# Nanobody substitutions against a four helix bundle protein

The target is a four helix bundle protein from Saprospiraceae bacterium.

Target sequence: MTLESVNENPVLRHTFEFALLVDAYTAHLYELRRYDLARQLFRSGTSIGANVFEAQHPESRQDFVHKMKIAAKEAAETNFWLLICQHRPGYPPCDHLIAKLDEINRLLSAIISSSKKAKPD

Starting nanobody, numbered sequentially along the chain: QVQLVESGGGLVQAGDSLRLSCAASGRTDDVIDLGWFRQAPGKERERVASIAPNGGYTDYADSVKGRFTISRDNAKRTLYLQMNTLKPEDTAVYYCAATDYRFKNYWGQGTQVTVSS

The predicted pose of the binder on its target:
């Protein structure tokens, strides 16, 4: 796996970039001593890209779709944590993460839908 | 295996529009992403635009946002790139690309676009 191949594939690139943004954001939460939320957001937010990266070596089409669906579930959980951050005073701004996550959700949904259409007759 | 053939390149003047086509054949059922890349002389190949096979997602490089549009005609198995307001810096060989669910990339041979000032 090289940085060039990550940059050439939208789902790899966007989920990797999001993981870096989550890492930076949760570091701010740690500085503010918001440990429990920071741990949850970090785990779910970085798991999106981790599952997408694992899907590069699928054992089957079913395995690929499964990993994409796990990434989508992690995205939904991450959205929940970011909504908490957005609606609580004293949390750093996270609108840019929410916007990026919305993009990722659309991309994952499109990939999952396209992969189901390719089922054999 | 997916086969891709680009067409529609040429020499145009700055400010002109050009539409590239990419005909896809072979086993397209496994494709998860379609896109256009370009490579200018002395530079690395760069992504220009991407589209999901079902059209549900598009993505563009910052340098072409608002000027280029990627689209697809599923009935004809054809990918398009509409390039408006062309600039000399858009001069490059343009490649159609498909990525399957194993992240294997299939490339066309490329079509030259030259934009004179």

All structures and binding changes here are a computer model's predictions, not measurements.

## The binder's loops on the target's helices

What happens if we change the binder's proline 53 to alanine in CDR2 and tyrosine 101 to tryptophan in CDR3?

Prediction: The design ranks far worse than the start. Trp101 meets the same target residues as the tyrosine: Pro58, Ser60, Arg61 and Phe64. Ala53 only grazes the target's Ser114, where proline rested. Losing proline's rigidity may unsettle the loop, but this pair cannot separate the two effects.

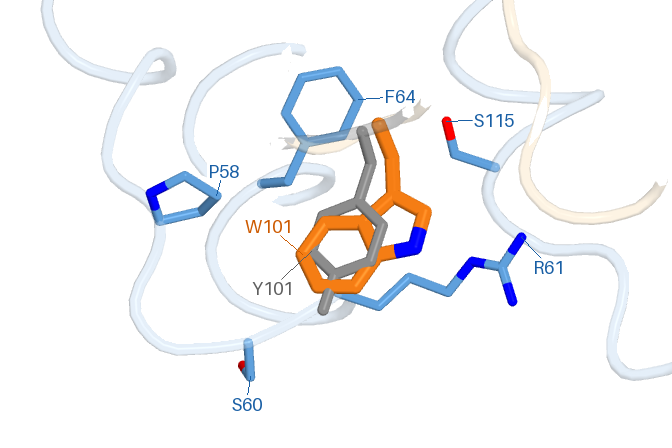
Tyrosine 101 to tryptophan beside the target's Pro58, Arg61 and Phe64, with the old side chain gray, the new one orange and target residues blue. Each close-up shows one of several predicted models, with close polar atoms joined by dashes; only those that persist from model to model count as bonds in the text.

What about aspartate 33 to serine in CDR1, with phenylalanine 103 to methionine in CDR3?

Prediction: It ranks about level with the start, which we keep. Ser33 still meets the target's Pro10. Met103 holds the target's Val11, Leu12 and Gln56 but lets go of Asn9 and Phe64. A flexible, greasy chain may be a passable substitute for the ring.

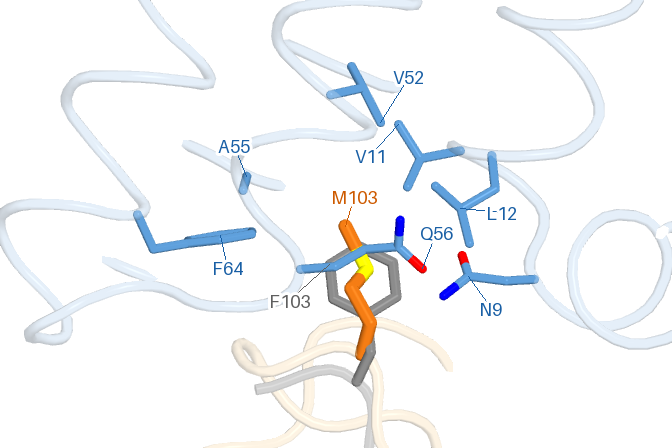
Phenylalanine 103 to methionine among the target's Val11, Leu12, Gln56 and Phe64.

Suppose we change isoleucine 32 to tryptophan and aspartate 33 to leucine, both in CDR1?

Prediction: This ranks better and becomes the best design so far. Trp32 keeps isoleucine's contacts with the target's Phe64 and Ile111 and extends to Asn9 and Val11. Leu33 puts hydrocarbon against the target's Pro10, where a charge sat before. Either could help by covering nonpolar surface.

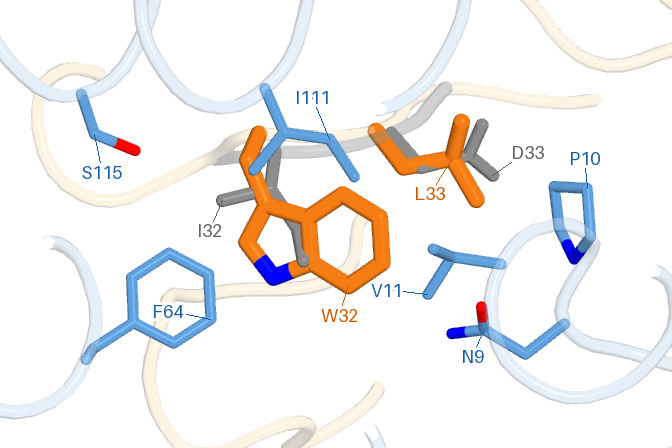
Isoleucine 32 to tryptophan and aspartate 33 to leucine near the target's Pro10, Val11, Phe64 and Ile111.

With those in place, how does serine 50 to glutamine in CDR2 fare alongside phenylalanine 103 to leucine?

Prediction: The pair ranks worse. Gln50 leans on the target's Pro10, which serine only brushed, and hydrogen bonds to the backbone of Glu8. But Leu103 gives up the target's Asn9, Ala55 and Met68, and the binder's Trp32 leaves Phe64. Thinner packing may outweigh the new bond.

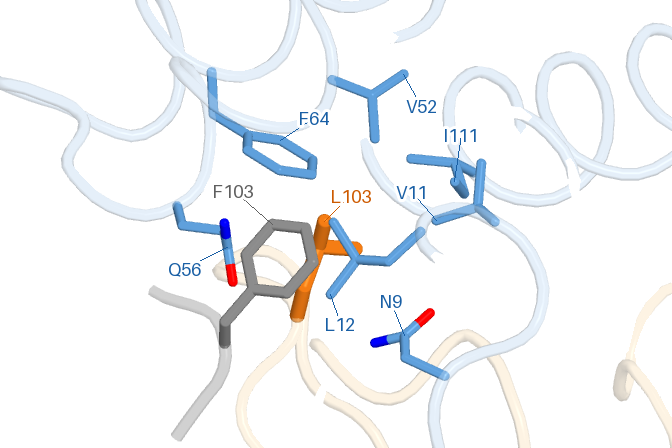
Phenylalanine 103 to leucine among the target's Val11, Leu12, Gln56 and Phe64.

What does tyrosine 101 to tryptophan do alone?

Prediction: It ranks better, so Trp101 joins Trp32 and Leu33 in the best design so far. Its target partners remain Pro58, Ser60, Arg61 and Phe64, which the larger ring perhaps covers more fully. This points to Ala53 as the trouble in the first design, although CDR1 has changed since then.

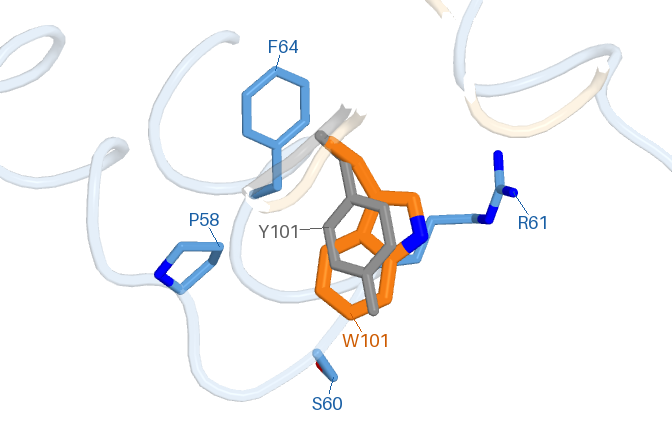
Tyrosine 101 to tryptophan against the target's Pro58, Ser60, Arg61 and Phe64.

## CDR2 and the neighbouring loops

What if CDR2 takes alanine 52 to phenylalanine and glycine 56 to phenylalanine?

Prediction: The result ranks far worse. Both original residues only skimmed the target's Ala110. Phe52 now lies against Leu107, Ala110 and Ile111 of the target, while Phe56 finds no lasting partner and the binder's Pro53 leaves Ser114. Glycine allows backbone shapes that other residues resist, so replacing it may strain the loop.

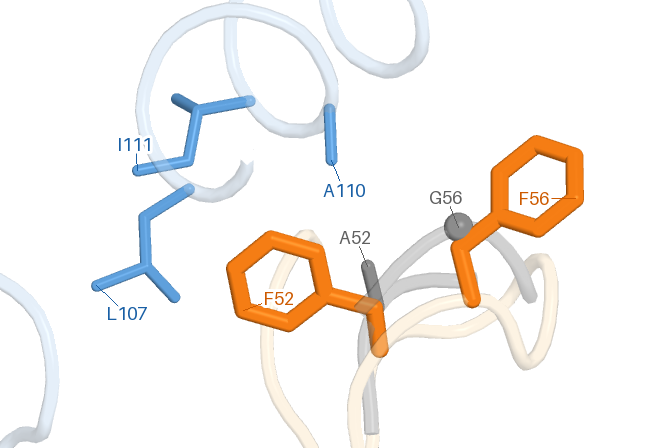
Alanine 52 to phenylalanine and glycine 56 to phenylalanine beside the target's Leu107, Ala110 and Ile111.

And glycine 26 to arginine in CDR1, together with glycine 56 to tyrosine?

Prediction: This also ranks far worse. Position 26 stays clear of the target, and Tyr56 trades a faint touch on the target's Ala110 for one on Arg106. Contacts explain little here; lost glycine flexibility in either loop is a plausible cause.

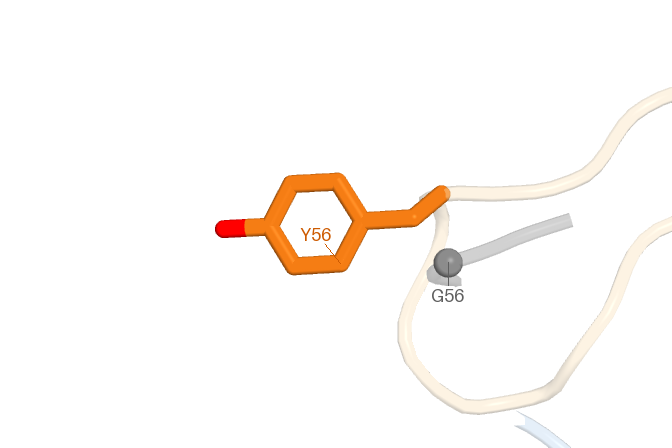
Glycine 56 to tyrosine, with no target residue near enough to draw.

How do tyrosine 57 to alanine in CDR2 and phenylalanine 103 to valine fare?

Prediction: They rank far worse, and the model cannot place the binder with confidence. Tyr57 had hydrogen bonded to the target's His14 and rested on Pro10 and Leu107. Phe103 had sat among the target's Leu12, Ala55, Gln56, Phe64 and Met68. Removing both rings probably takes away too much support.

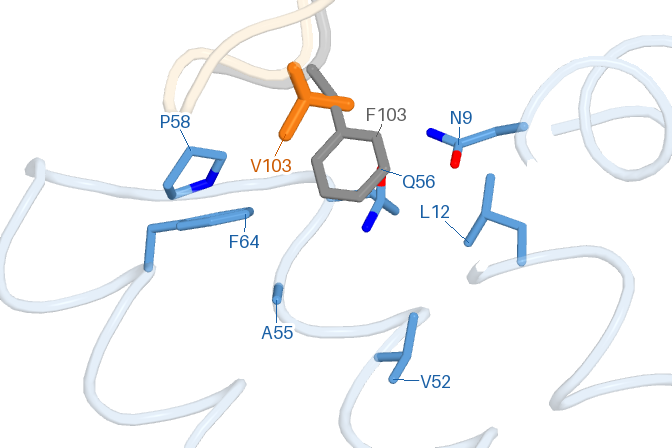
Phenylalanine 103 to valine with the target's Leu12, Ala55, Gln56 and Phe64.

What follows from arginine 27 to tyrosine in CDR1, plus tyrosine 57 to proline?

Prediction: Again the design ranks far worse. Neither residue at position 27 engages the target. Pro57 meets the target's Arg106 but abandons Pro10, His14 and Leu107, and the binder's Arg45 loses its salt bridge to Glu8. Proline lacks tyrosine's reach and hydroxyl, and may also bend the backbone.

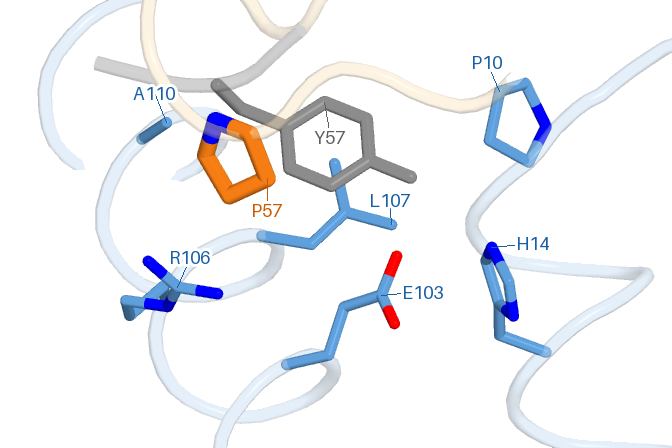
Tyrosine 57 to proline near the target's Pro10, His14, Arg106 and Leu107.

Now consider glycine 26 to tyrosine with asparagine 54 to arginine in CDR2: where does that rank?

Prediction: It ranks far worse. Asn54 lay against the target's Ala110, whereas Arg54 reaches Ser114 and hydrogen bonds to the backbone of Ser113 and Lys116. Tyr26 stays out of contact. The added bonds do not explain the drop, but this is the second poor design lacking the binder's Gly26.

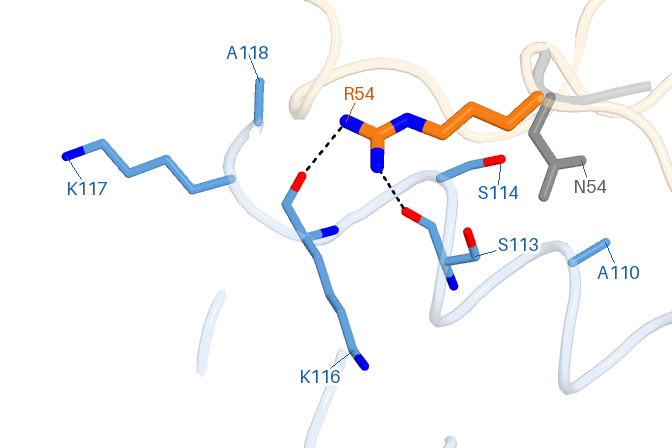
Asparagine 54 to arginine near the target's Ala110, Ser113, Ser114 and Lys116.

## The edges of the interface and the target's His14

Does aspartate 100 to serine, in CDR3, make a difference?

Prediction: It ranks worse, though neither side chain holds a steady contact with the target. The binder's Trp32 slips off the target's Phe64 and Pro53 off Ser114, while Phe103 gains Asn9 and Val52. Aspartate may help indirectly by shaping the loop.

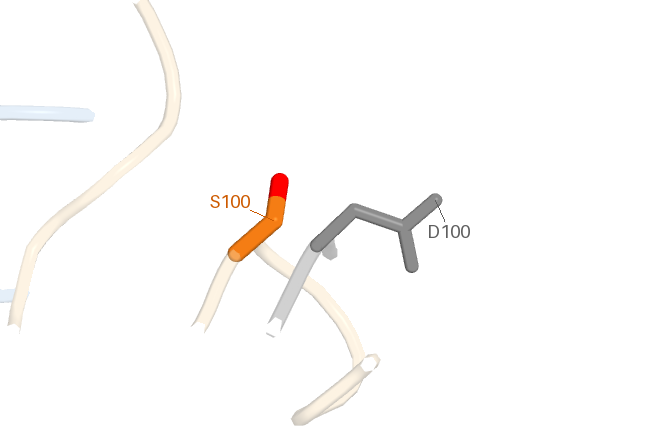
Aspartate 100 to serine, with no target residue within drawing distance.

What of tyrosine 57 to phenylalanine, with arginine 102 to tyrosine in CDR3?

Prediction: The combination ranks worse. Phe57 retains the target's Pro10 and Leu107 but has no hydroxyl to bond with His14. Tyr102 settles on the target's Ser60, where arginine had brushed Gln56 and Pro58. The binder's Asp30 also loses its salt bridge to Arg61, so several losses could contribute.

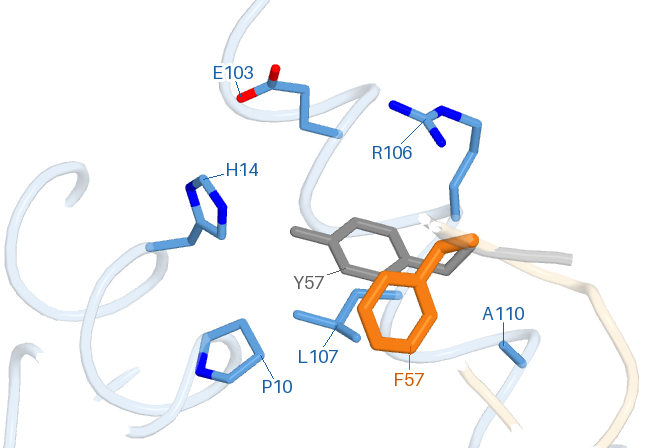
Tyrosine 57 to phenylalanine beside the target's Pro10, His14 and Leu107.

And if tyrosine 57 to methionine accompanies arginine 102 to tyrosine?

Prediction: That ranks worse too. Met57 lies along the target's His14, Glu103 and Leu107 without the hydrogen bond, and Tyr102 rests on Pro58. Every replacement of Tyr57 has lost that bond and ranked lower, suggesting it matters, though Tyr102 could account for these last two results.

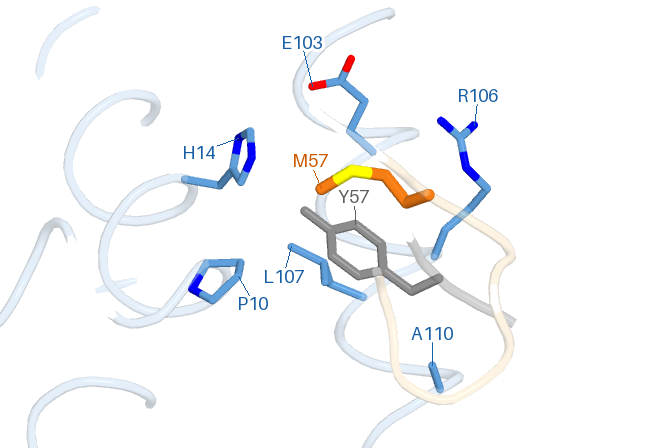
Tyrosine 57 to methionine beside the target's His14, Glu103 and Leu107.

What happens with aspartate 29 to serine in CDR1 and alanine 52 to leucine?

Prediction: The ranking is essentially unchanged. Aspartate only grazed the target's Arg61, Lys119 and Pro120, while Ser29 makes a backbone hydrogen bond with Arg61. Leu52 covers the target's Leu107, Ala110 and Ile111, but the binder's Pro53 leaves Ser114, as it did with Phe52. Bulk here may just trade one contact for another.

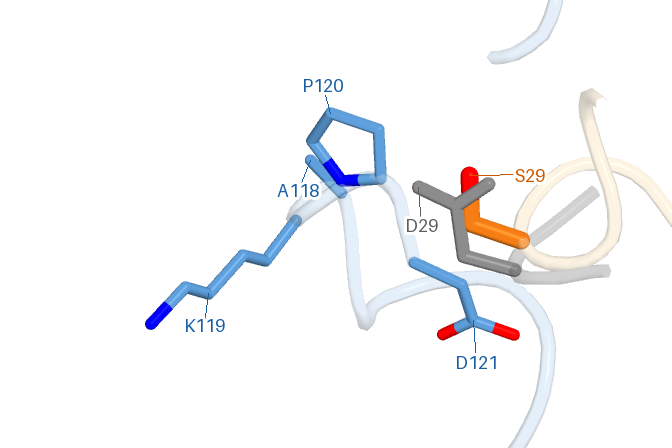
Aspartate 29 to serine near the target's Lys119 and Pro120.

How about aspartate 59 to glutamate in CDR2?

Prediction: It ranks about the same. Glu59 preserves the salt bridge to the target's Arg13 and adds a hydrogen bond to His14, yet remains near the like-charged Glu103. The binder's Tyr57 meanwhile leaves the target's Pro10. Either acid seems to serve.

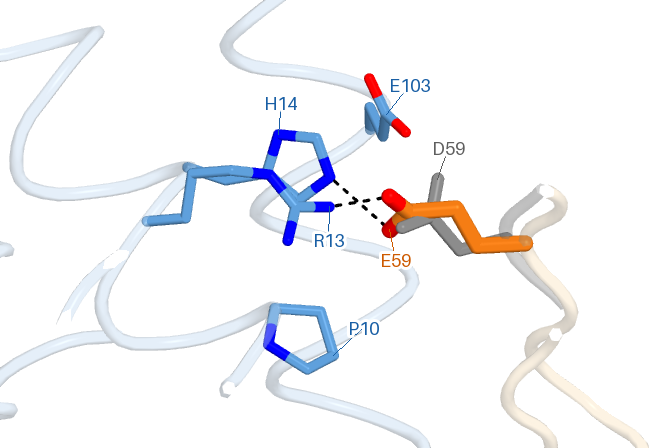
Aspartate 59 to glutamate with the target's Arg13, His14 and Glu103.

What does aspartate 29 to serine do by itself?

Prediction: It ranks level with the best design so far and is not kept. The backbone hydrogen bond with the target's Arg61 again replaces aspartate's glancing contacts. Since this substitution is neutral alone, Leu52 was probably neutral as well.

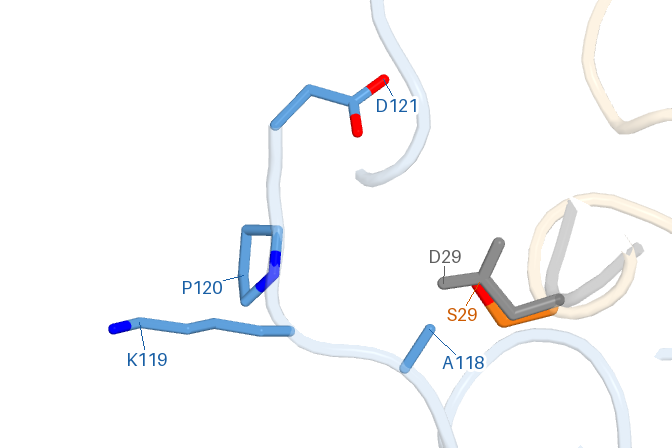
Aspartate 29 to serine beside the target's Ala118, Lys119 and Pro120.

## Around the target's Gln56 and Phe64

Suppose we change the binder's tryptophan 32 to phenylalanine and arginine 102 to glutamine?

Prediction: The design ranks much as before. Phe32 loses the target's Val11 but keeps Phe64 and Ile111, so a smaller ring appears sufficient. Gln102, like arginine, only skims the target's Gln56 and Pro58.

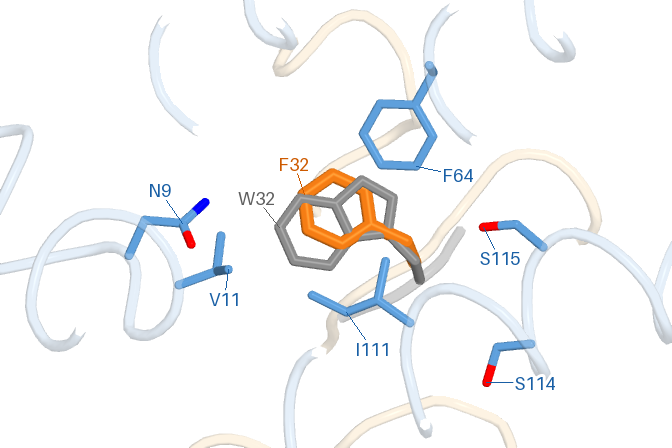
Tryptophan 32 to phenylalanine near the target's Val11, Phe64 and Ile111.

What about serine 50 to tyrosine with phenylalanine 103 to serine?

Prediction: This ranks far worse, and the binder shifts on the target. Tyr50 presses on the target's Pro10 and hydrogen bonds to the backbone of Glu8. Ser103 hydrogen bonds to the target's Gln56 but vacates Leu12, Ala55, Phe64 and Met68. Polar bonds seem a poor exchange for that packing, though bulk at position 50 may also cost something.

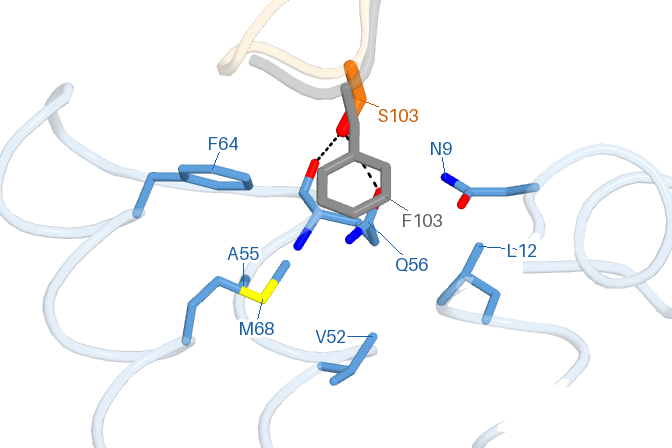
Phenylalanine 103 to serine among the target's Leu12, Gln56, Phe64 and Met68.

How do tryptophan 101 to histidine and phenylalanine 103 to tryptophan fare together?

Prediction: They rank better, and both are kept. His101 gives up the target's Pro58 and Ser60, retains Arg61 and Phe64, and hydrogen bonds to Ser115. Trp103 keeps phenylalanine's partners, adds the target's Met1, Asn9, Val11 and Val52, and hydrogen bonds to the backbone of Val52. Each pairs a ring with a polar bond, and neither can claim the credit alone.

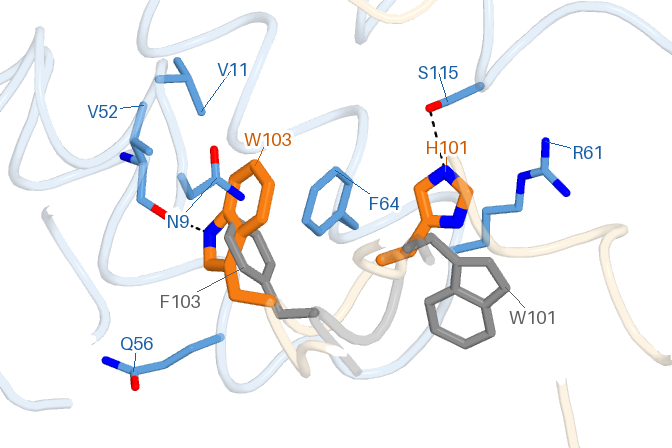
Tryptophan 101 to histidine and phenylalanine 103 to tryptophan among the target's Val52, Gln56, Phe64 and Ser115.

## What the target wants

That last design is the best overall, carrying Trp32, Leu33, His101 and Trp103. It ranks far better than the start, with a confidently predicted interface.

Final sequence: QVQLVESGGGLVQAGDSLRLSCAASGRTDDVWLLGWFRQAPGKERERVASIAPNGGYTDYADSVKGRFTISRDNAKRTLYLQMNTLKPEDTAVYYCAATDHRWKNYWGQGTQVTVSS

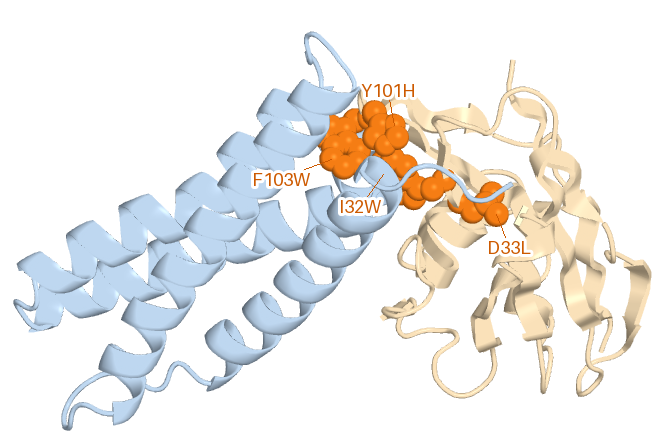
The whole final complex, with the target pale blue, the binder pale orange and side chains that differ from the start as orange spheres.

The predictions favor rings around the target's Phe64. Binder position 103 suits a large aromatic that fills the site lined by the target's Val11, Leu12, Val52 and Met68; methionine is tolerated, but designs with leucine, valine or serine rank lower. Position 101 suits tryptophan, or histidine alongside Trp103. Position 32 takes tryptophan or phenylalanine against the target's Phe64 and Ile111, while Leu33 ends up out of contact with Pro10.

Around this core, the favored designs keep the binder's Tyr57 bonded to the target's His14, an acid at position 59 facing Arg13, and Asp30 paired with Arg61. The predictions also favor leaving the binder's Gly26, Ser50, Pro53, Asn54, Gly56 and Asp100 alone, although only Asp100 is tested singly. Above all, they argue against shrinking the rings at positions 57 and 103 or putting bulky side chains in place of the loop glycines.